Mutations in a nanobody against a pyridoxamine 5'-phosphate oxidase family protein

The target is a pyridoxamine 5'-phosphate oxidase family protein from Geodermatophilaceae, and the binder is a nanobody. Residues are numbered sequentially along each chain shown.

Target sequence: MSEPNAPVGIMSEEECWERLRSTPIGRVAMSIGNEVEVFPVNYEVKEDAIFLRTAEGTKLFGIAIGRPVAMEIDDWDDVQGWSVIAKCTARMLDHEEEKREADGVSLQAWVPTRKNVIVKLTPTKVSGRVFTFGDEPEDPWQ

Starting nanobody sequence: EVQLVESGGGLVQAGGSLRLSCVASGITVSGRRMAWYRQPPGNERDWVATIGKDYTLYADSVKGRFTVSRDNAKNTLYLQMNSLEPEDTATYYCWDVLRNIWGQGTLVTVSS

Folding the sequences together gives this model.
Amino acid sequence: MSEPNAPVGIMSEEECWERLRSTPIGRVAMSIGNEVEVFPVNYEVKEDAIFLRTAEGTKLFGIAIGRPVAMEIDDWDDVQGWSVIAKCTARMLDHEEEKREADGVSLQAWVPTRKNVIVKLTPTKVSGRVFTFGDEPEDPWQ
Amino acid sequence: EVQLVESGGGLVQAGGSLRLSCVASGITVSGRRMAWYRQPPGNERDWVATIGKDYTLYADSVKGRFTVSRDNAKNTLYLQMNSLEPEDTATYYCWDVLRNIWGQGTLVTVSS
């Protein structure tokens, strides 16, 4: 099982959720037939679920209902970066479900279109890593 | 080294207001993703608000009552808390999201 001390660079689930709540933009990946689709989304966390609004997702999420999808978020500066992946199942919300389950969600579509839908992602596993950047080792022949 | 120091907590009656400050050193808060969390007595930390370069995010429980902001000249974050309720009683922390650096916290107690 896990070591007494977590390896450097592994985030706890709590740390991952802190990042999910603090980040407005991510990428969703899903498998459709023989293809992998990846697209950006803006999202909002409410309780234990992730809500996103996307025009690109209507056809793709309709195919992916009940199948695994992944959402990834990250951030970095000159010194450090981190990446969080939420493995989820997805469900598109109809108008009544939107009122019931996404009340207070205030997502704004980045691409204005009348075909935007609200998708609810239910995480089954959330994991993350921290990366520390450093200078390359000095060239020994310089 | 990076340090975050919160202040402005105290005892306030329900319905009142407080403004919390978080002074940063060792980093520049401008454009940086910074957050406020709170830990109610005997409970886990709860997210309150996040401020990024061009956006703010709020927990449902504080939307419309709390406002996060920053003063880049003073390298300081603020949390304006209005219409306070006893359920807002907690130690409030500011957090540098990227570096995972937390302040020491400031206690807010809301009495009836």

The structures and the outcomes described here are both computed: each verdict sums up how a structure prediction model sees the interface, and nothing was measured in a laboratory.

Q: In the starting design, Leu98 in CDR3 lies against the target's Asp75, Trp76, Asp77 and Gln80. What does the mutation L98G do?

A: Predicted binding is far weaker, and the starting design remains the best design so far. The model no longer places the glycine with any confidence. Glycine has no side chain, so the likely reason is the loss of the greasy contact with this patch.

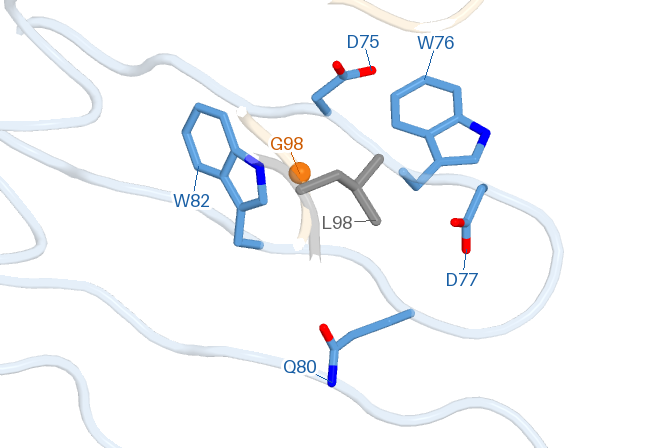
Close-up of L98G with target residues Asp75, Trp76, Asp77, Gln80 and Trp82; the old side chain is gray, the new one orange and the target's residues blue. These views use one predicted model apiece and draw its polar contacts as dashes; only those that persist from model to model count as bonds in the text.

Q: Arg32 in CDR1 forms a salt bridge with the target's Asp77. How does the variant R32H fare?

A: Predicted affinity is about level, so the mutation is not carried forward. His32 makes no lasting contact with the target, and the binder's Arg99 loses its packing on Val79. Arg99 still has its own salt bridge with Asp77, which may be why losing the one from Arg32 costs so little.

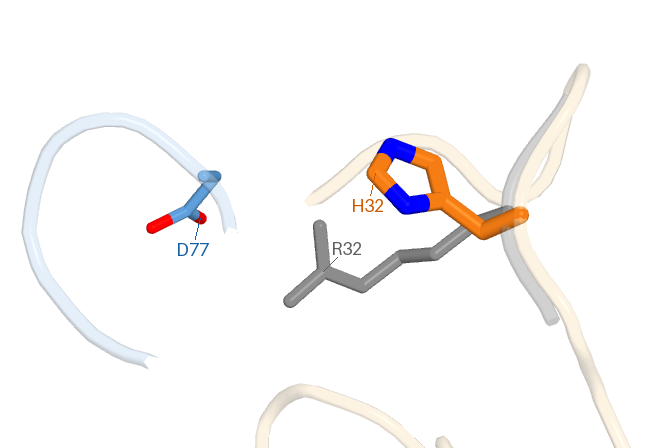
Close-up of R32H with the target's Asp77.

Q: Next to it, Arg33 pairs with the target's Asp75, packs on Ser22, Thr23 and Asp75, and hydrogen-bonds to Thr23 and the backbone of Ser22. What happens with R32H/R33D, which changes both arginines?

A: The predicted effect is strongly negative, and both arginines stay. Neither new side chain has a reliable position. R32H alone made little difference, so R33D, or the pairing, is the likelier cause: an aspartate here would put a negative charge where a positive one had faced Asp75.

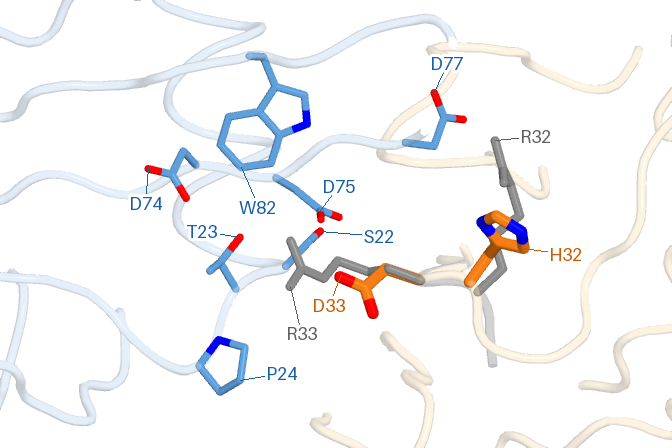
Close-up of R32H/R33D, laid onto the earlier design's pose, with target residues Ser22, Thr23, Pro24, Asp74, Asp75, Asp77 and Trp82.

Q: Leu98 again, with its contacts on Asp75, Trp76, Asp77 and Gln80. What if it becomes isoleucine, L98I?

A: Predicted binding is stronger, and L98I joins the best design so far. Ile98 keeps its packing on Asp75, Trp76 and Asp77, though not on Gln80, while the neighboring Val97 gains contact with the target's Trp82. Isoleucine preserves the bulk and greasiness that glycine lacks, but the contacts do not clearly show why it surpasses leucine.

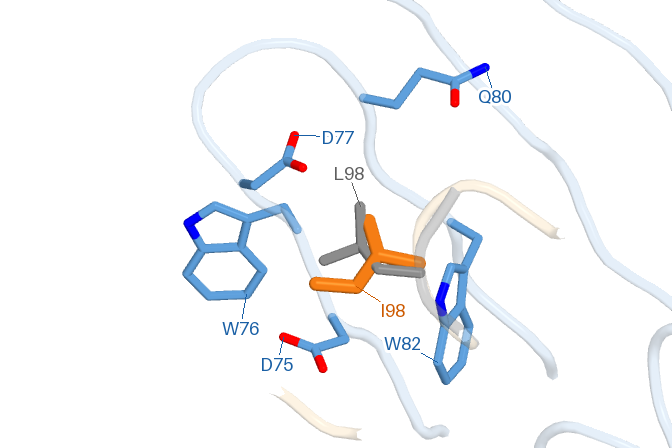
Close-up of L98I with target residues Asp75, Trp76, Asp77, Gln80 and Trp82.

Q: The variant R33Q/V97D changes two loops at once. Arg33 still has its salt bridge with Asp75 and its contacts around Ser22 and Thr23; Val97 in CDR3 packs on Trp82 and hydrogen-bonds through its backbone to Arg19. What is the result?

A: Predicted affinity rises, and both mutations are carried forward. Gln33 keeps a hydrogen bond to Thr23. Asp97 still packs on Trp82, and its backbone now bonds to both Arg19 and Trp82, although its charge sits near the like charge of Asp75. Elsewhere, Tyr37 and Thr50 reach the backbones of Glu18 and Ser22, and Trp47 packs on Ser22. These added contacts may explain the gain, but the two mutations cannot be credited separately.

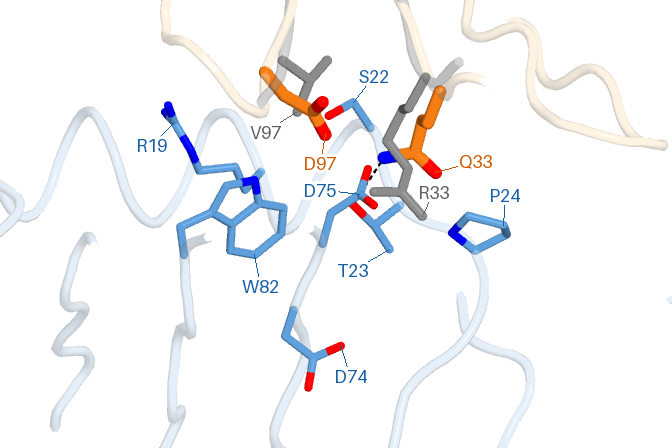
Close-up of R33Q/V97D with target residues Arg19, Ser22, Thr23, Pro24, Asp74, Asp75 and Trp82.

Q: Thr50 in CDR2 now hydrogen-bonds to the backbone of the target's Ser22. What does T50I do there?

A: It makes predicted binding much weaker, so Thr50 is kept. Ile50 packs on Ser22, but the whole pose shifts; Tyr37 loses its bond to Glu18, Trp47 leaves Ser22 and Leu57 leaves Pro24. Isoleucine's side chain cannot hydrogen-bond, which probably contributes.

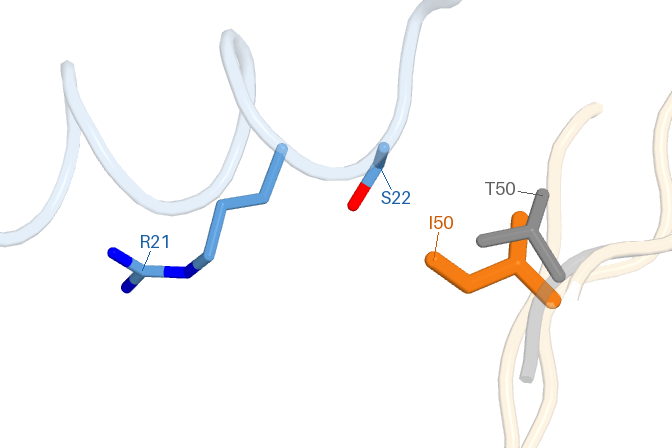
Close-up of T50I with target residues Arg21 and Ser22.

Q: Arg99 in CDR3 forms a salt bridge with Asp77 and packs on Val79 and Gln80. Can an uncharged, greasy side chain stand in, as in R99I?

A: Predicted affinity falls steeply, and the mutation is dropped. The model finds no dependable placement for Ile99. An isoleucine cannot pair with Asp77, a plausible part of the loss.

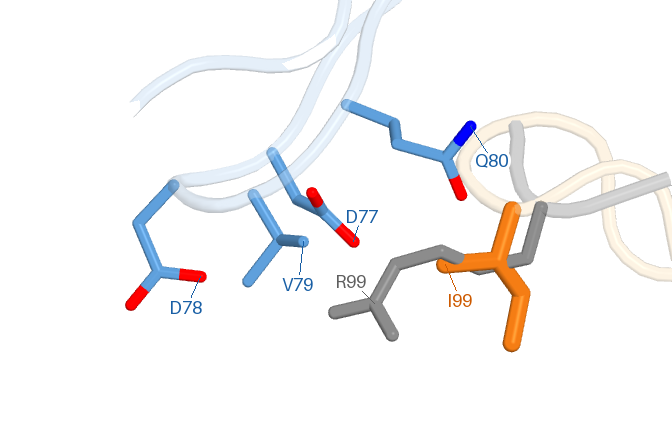
Close-up of R99I, laid onto the earlier design's pose, with target residues Asp77, Asp78, Val79 and Gln80.

Q: Asp97 packs on Trp82 and bonds through its backbone to Arg19 and Trp82, with Asp75 nearby. What if D97M removes the charge?

A: Predicted binding is weaker, though not drastically, and Asp97 stays. Met97 packs on Ser22 and keeps the backbone bond to Arg19, but loses the contacts with Trp82. Asn100 also loses its bond to Arg19, and Trp102 its packing on Glu18. Relief from the like charge of Asp75 evidently does not make up for this in the model; a negative charge near Arg19 may be useful.

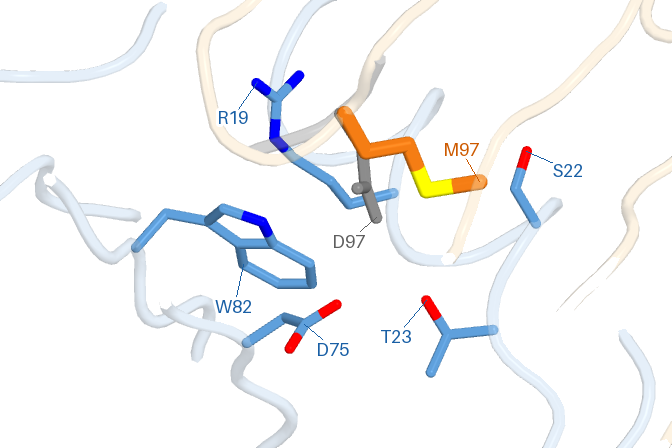
Close-up of D97M with target residues Arg19, Ser22, Thr23, Asp75 and Trp82.

Q: R32H/T50G combines a mutation at Arg32, which packs on and pairs with Asp77, with one at Thr50, which bonds to the backbone of Ser22. How does it compare?

A: The predicted effect is strongly negative, and neither mutation is kept. Both positions lose a confident placement. Glycine has no side chain to bond to Ser22, so T50G is a reasonable suspect, but R32H was tested alone only in the starting design and could matter more here.

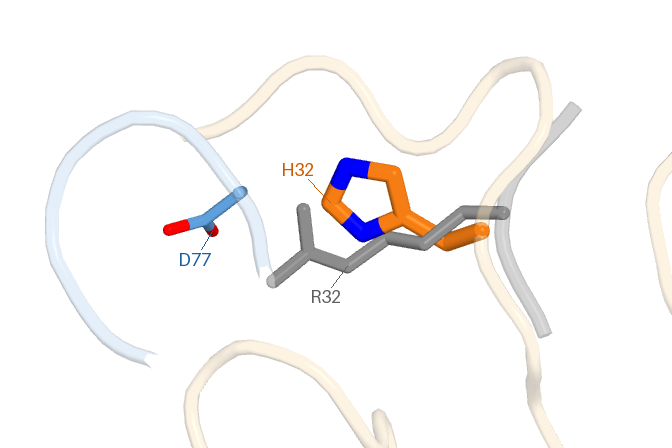
Close-up of R32H from R32H/T50G, laid onto the earlier design's pose, with the target's Asp77.

Q: Asn100 in CDR3 hydrogen-bonds to Glu15 and Arg19 on a target helix. What follows from N100V?

A: Predicted binding becomes far weaker, and Asn100 remains. Val100 has only a marginal contact with Arg19. Arg99 gains a salt bridge with Asp78, but Tyr37 and Thr50 lose their bonds to the backbones of Glu18 and Ser22, and Trp95 leaves Glu18. Valine's side chain cannot hydrogen-bond to these charged residues, a likely reason for the decline.

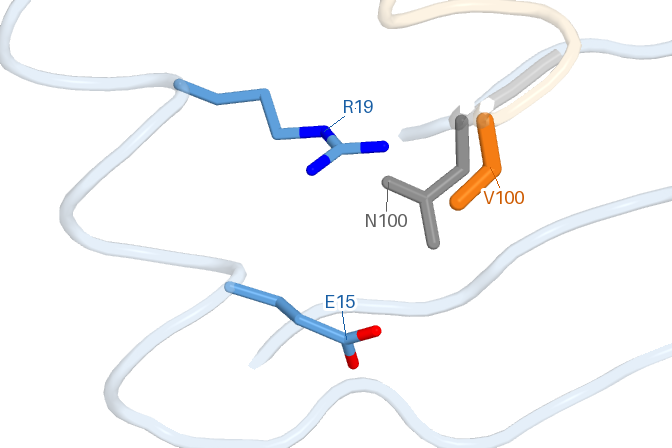
Close-up of N100V with target residues Glu15 and Arg19.

Q: Leu57 in CDR2 packs on the target's Pro24. What does the smaller, polar serine of L57S do?

A: Predicted affinity rises, and L57S becomes part of the best design so far. Ser57 still packs on Pro24, and Trp47 adds contact with Arg21 to its packing on Ser22. The smaller side chain may let Trp47 settle more closely, though that is only an inference.

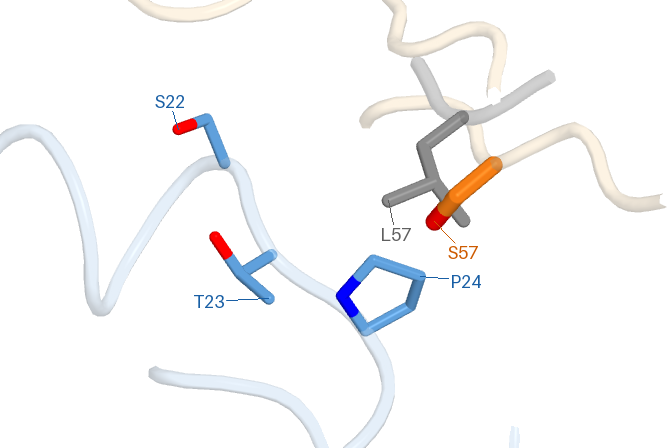
Close-up of L57S with target residues Ser22, Thr23 and Pro24.

Q: Thr28 in CDR1 has no steady contact with the target. Does T28S change anything?

A: Hardly: predicted binding is essentially unchanged, and Thr28 is retained. Ser28 has no steady contact either, so a small change between two similar polar residues away from the interface would be expected to matter little.

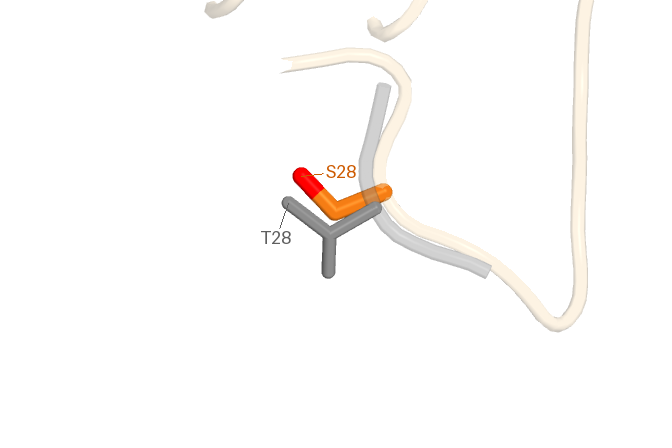
Close-up of T28S, with no target residue close enough to be drawn.

Q: Back at Arg99, which holds Asp77 and packs on Val79 and Gln80, what does R99V do?

A: Predicted affinity drops sharply, and the arginine stays. Val99 has no trustworthy position in the model. Like isoleucine, valine is greasy and uncharged, so it cannot replace the salt bridge.

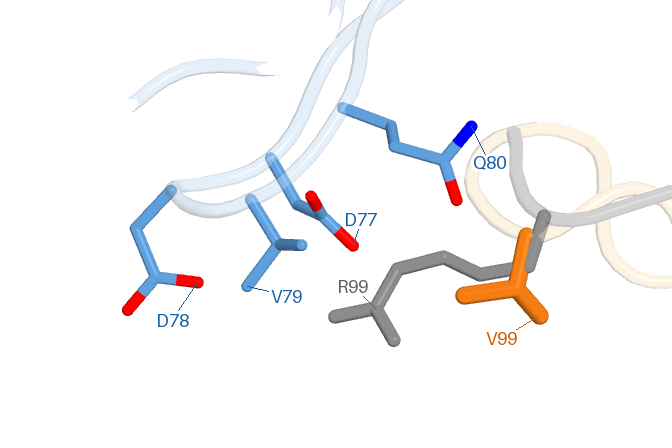
Close-up of R99V, laid onto the earlier design's pose, with target residues Asp77, Asp78, Val79 and Gln80.

Q: T50N/S57T alters two CDR2 residues: Thr50, bonded to the backbone of Ser22, and Ser57, packed on Pro24. What is the outcome?

A: Much weaker predicted binding, so neither mutation is adopted. Asn50 packs on Ser22 without the hydrogen bond, and Thr57 has no steady contact. Tyr37 loses Glu18, and Trp47 loses both Arg21 and Ser22. Asparagine is polar too, so polarity alone does not seem to be enough at position 50, but the share of each mutation is unknown.

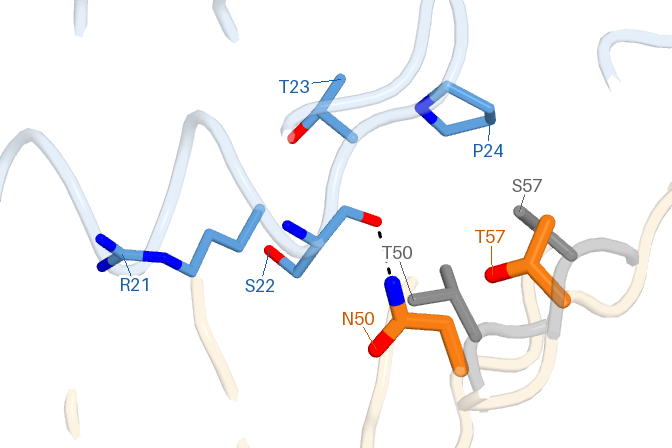
Close-up of T50N/S57T with target residues Arg21, Ser22, Thr23 and Pro24.

Q: In A35S/N100R, Ala35 starts with a marginal contact to Ser22, and Asn100 with slight ones to Glu15, Glu18 and Arg19. Does an arginine at 100 help?

A: The predicted effect is negative, and both mutations are left out. Arg100 does form a salt bridge with Glu15 and packs on Val130, while Ser35 has no steady contact. Asp97 also gains a salt bridge with Arg19, and Ser57 a hydrogen bond to the backbone of Ser22. Yet the pose shifts, costing Tyr37 its bond to Glu18, Thr50 its bond to Ser22, and Ser57 its packing on Pro24. Arginine's much greater bulk may force that shift, though A35S could contribute.

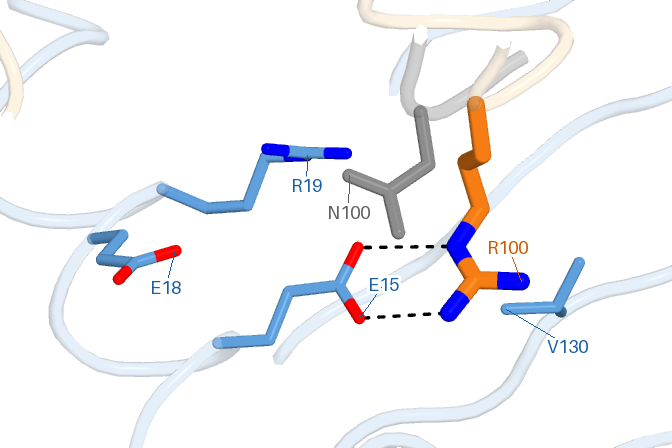
Close-up of N100R from A35S/N100R with target residues Glu15, Glu18, Arg19 and Val130.

Q: R99K keeps a positive charge at the position that pairs with Asp77 and packs on Val79 and Gln80. Is the charge sufficient?

A: Not according to the model: predicted binding is far weaker, Lys99 has no confident placement, and Arg99 is kept. Arginine's broader head group, which can form more hydrogen bonds, may matter as well as its charge.

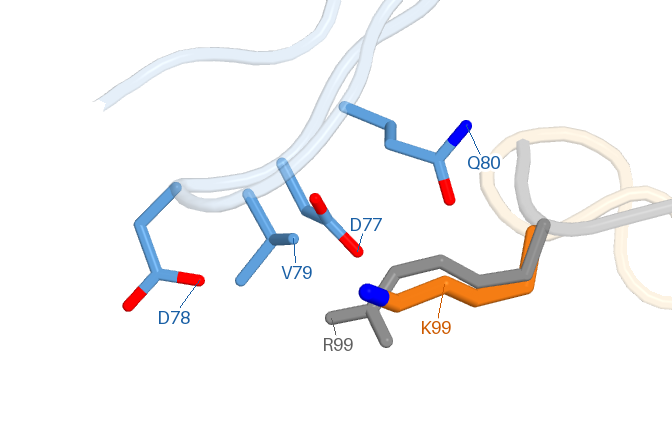
Close-up of R99K, laid onto the earlier design's pose, with target residues Asp77, Asp78, Val79 and Gln80.

Q: What if Arg99, with the same contacts to Asp77, Val79 and Gln80, is cut back to alanine in R99A?

A: Predicted affinity again falls by a large margin, and the mutation is rejected. The model cannot place Ala99 confidently. Alanine has neither the charge nor the reach of arginine, which fits the loss.

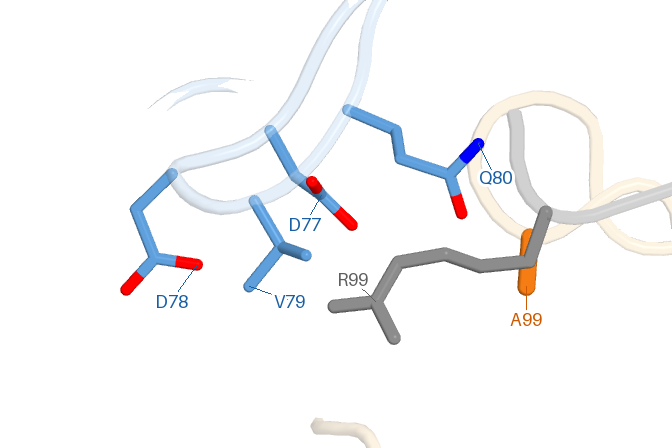
Close-up of R99A, laid onto the earlier design's pose, with target residues Asp77, Asp78, Val79 and Gln80.

The best design overall is therefore the starting nanobody with R33Q/L57S/V97D/L98I, and its predicted binding is far stronger than at the start.

Final nanobody sequence: EVQLVESGGGLVQAGGSLRLSCVASGITVSGRQMAWYRQPPGNERDWVATIGKDYTSYADSVKGRFTVSRDNAKNTLYLQMNSLEPEDTATYYCWDDIRNIWGQGTLVTVSS

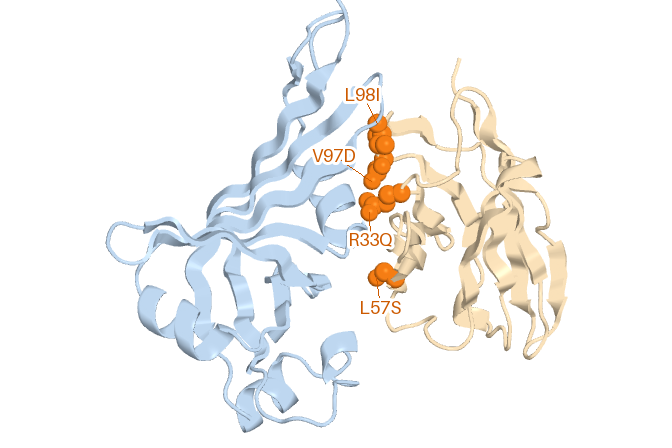
The whole final complex, with the target pale blue, the binder pale orange and the side chains that differ from the start shown as orange spheres.

What does this target want from a binder? The predictions favor a CDR3 that carries much of the interface. Position 99 calls for arginine, facing Asp77, Val79 and Gln80: isoleucine, valine, alanine and even lysine all do far worse. Position 98 needs a bulky, greasy side chain against Asp75, Trp76 and Asp77, with isoleucine ahead of leucine and glycine to be avoided. At 97, aspartate is favored over methionine, though its advantage over valine was seen only together with R33Q. Asparagine suits position 100, beside Glu15 and Arg19; valine does much worse, and arginine also loses ground, though only alongside A35S.

In CDR2, threonine at 50 is favored for its bond to the backbone of Ser22. Isoleucine fails there on its own, while glycine and asparagine fail only in combinations. Serine at 57 improves on leucine beside Pro24; threonine there is doubtful, having been tried only with T50N.

In CDR1, glutamine at 33 is acceptable alongside Asp97, while aspartate near Asp75 looks risky. Arg32 pairs with Asp77 but seemed replaceable in the starting design. Tyr37, Trp47, Tyr55, Lys63 and Trp95 also touch the target in the final model, but none was mutated, so their importance remains untested.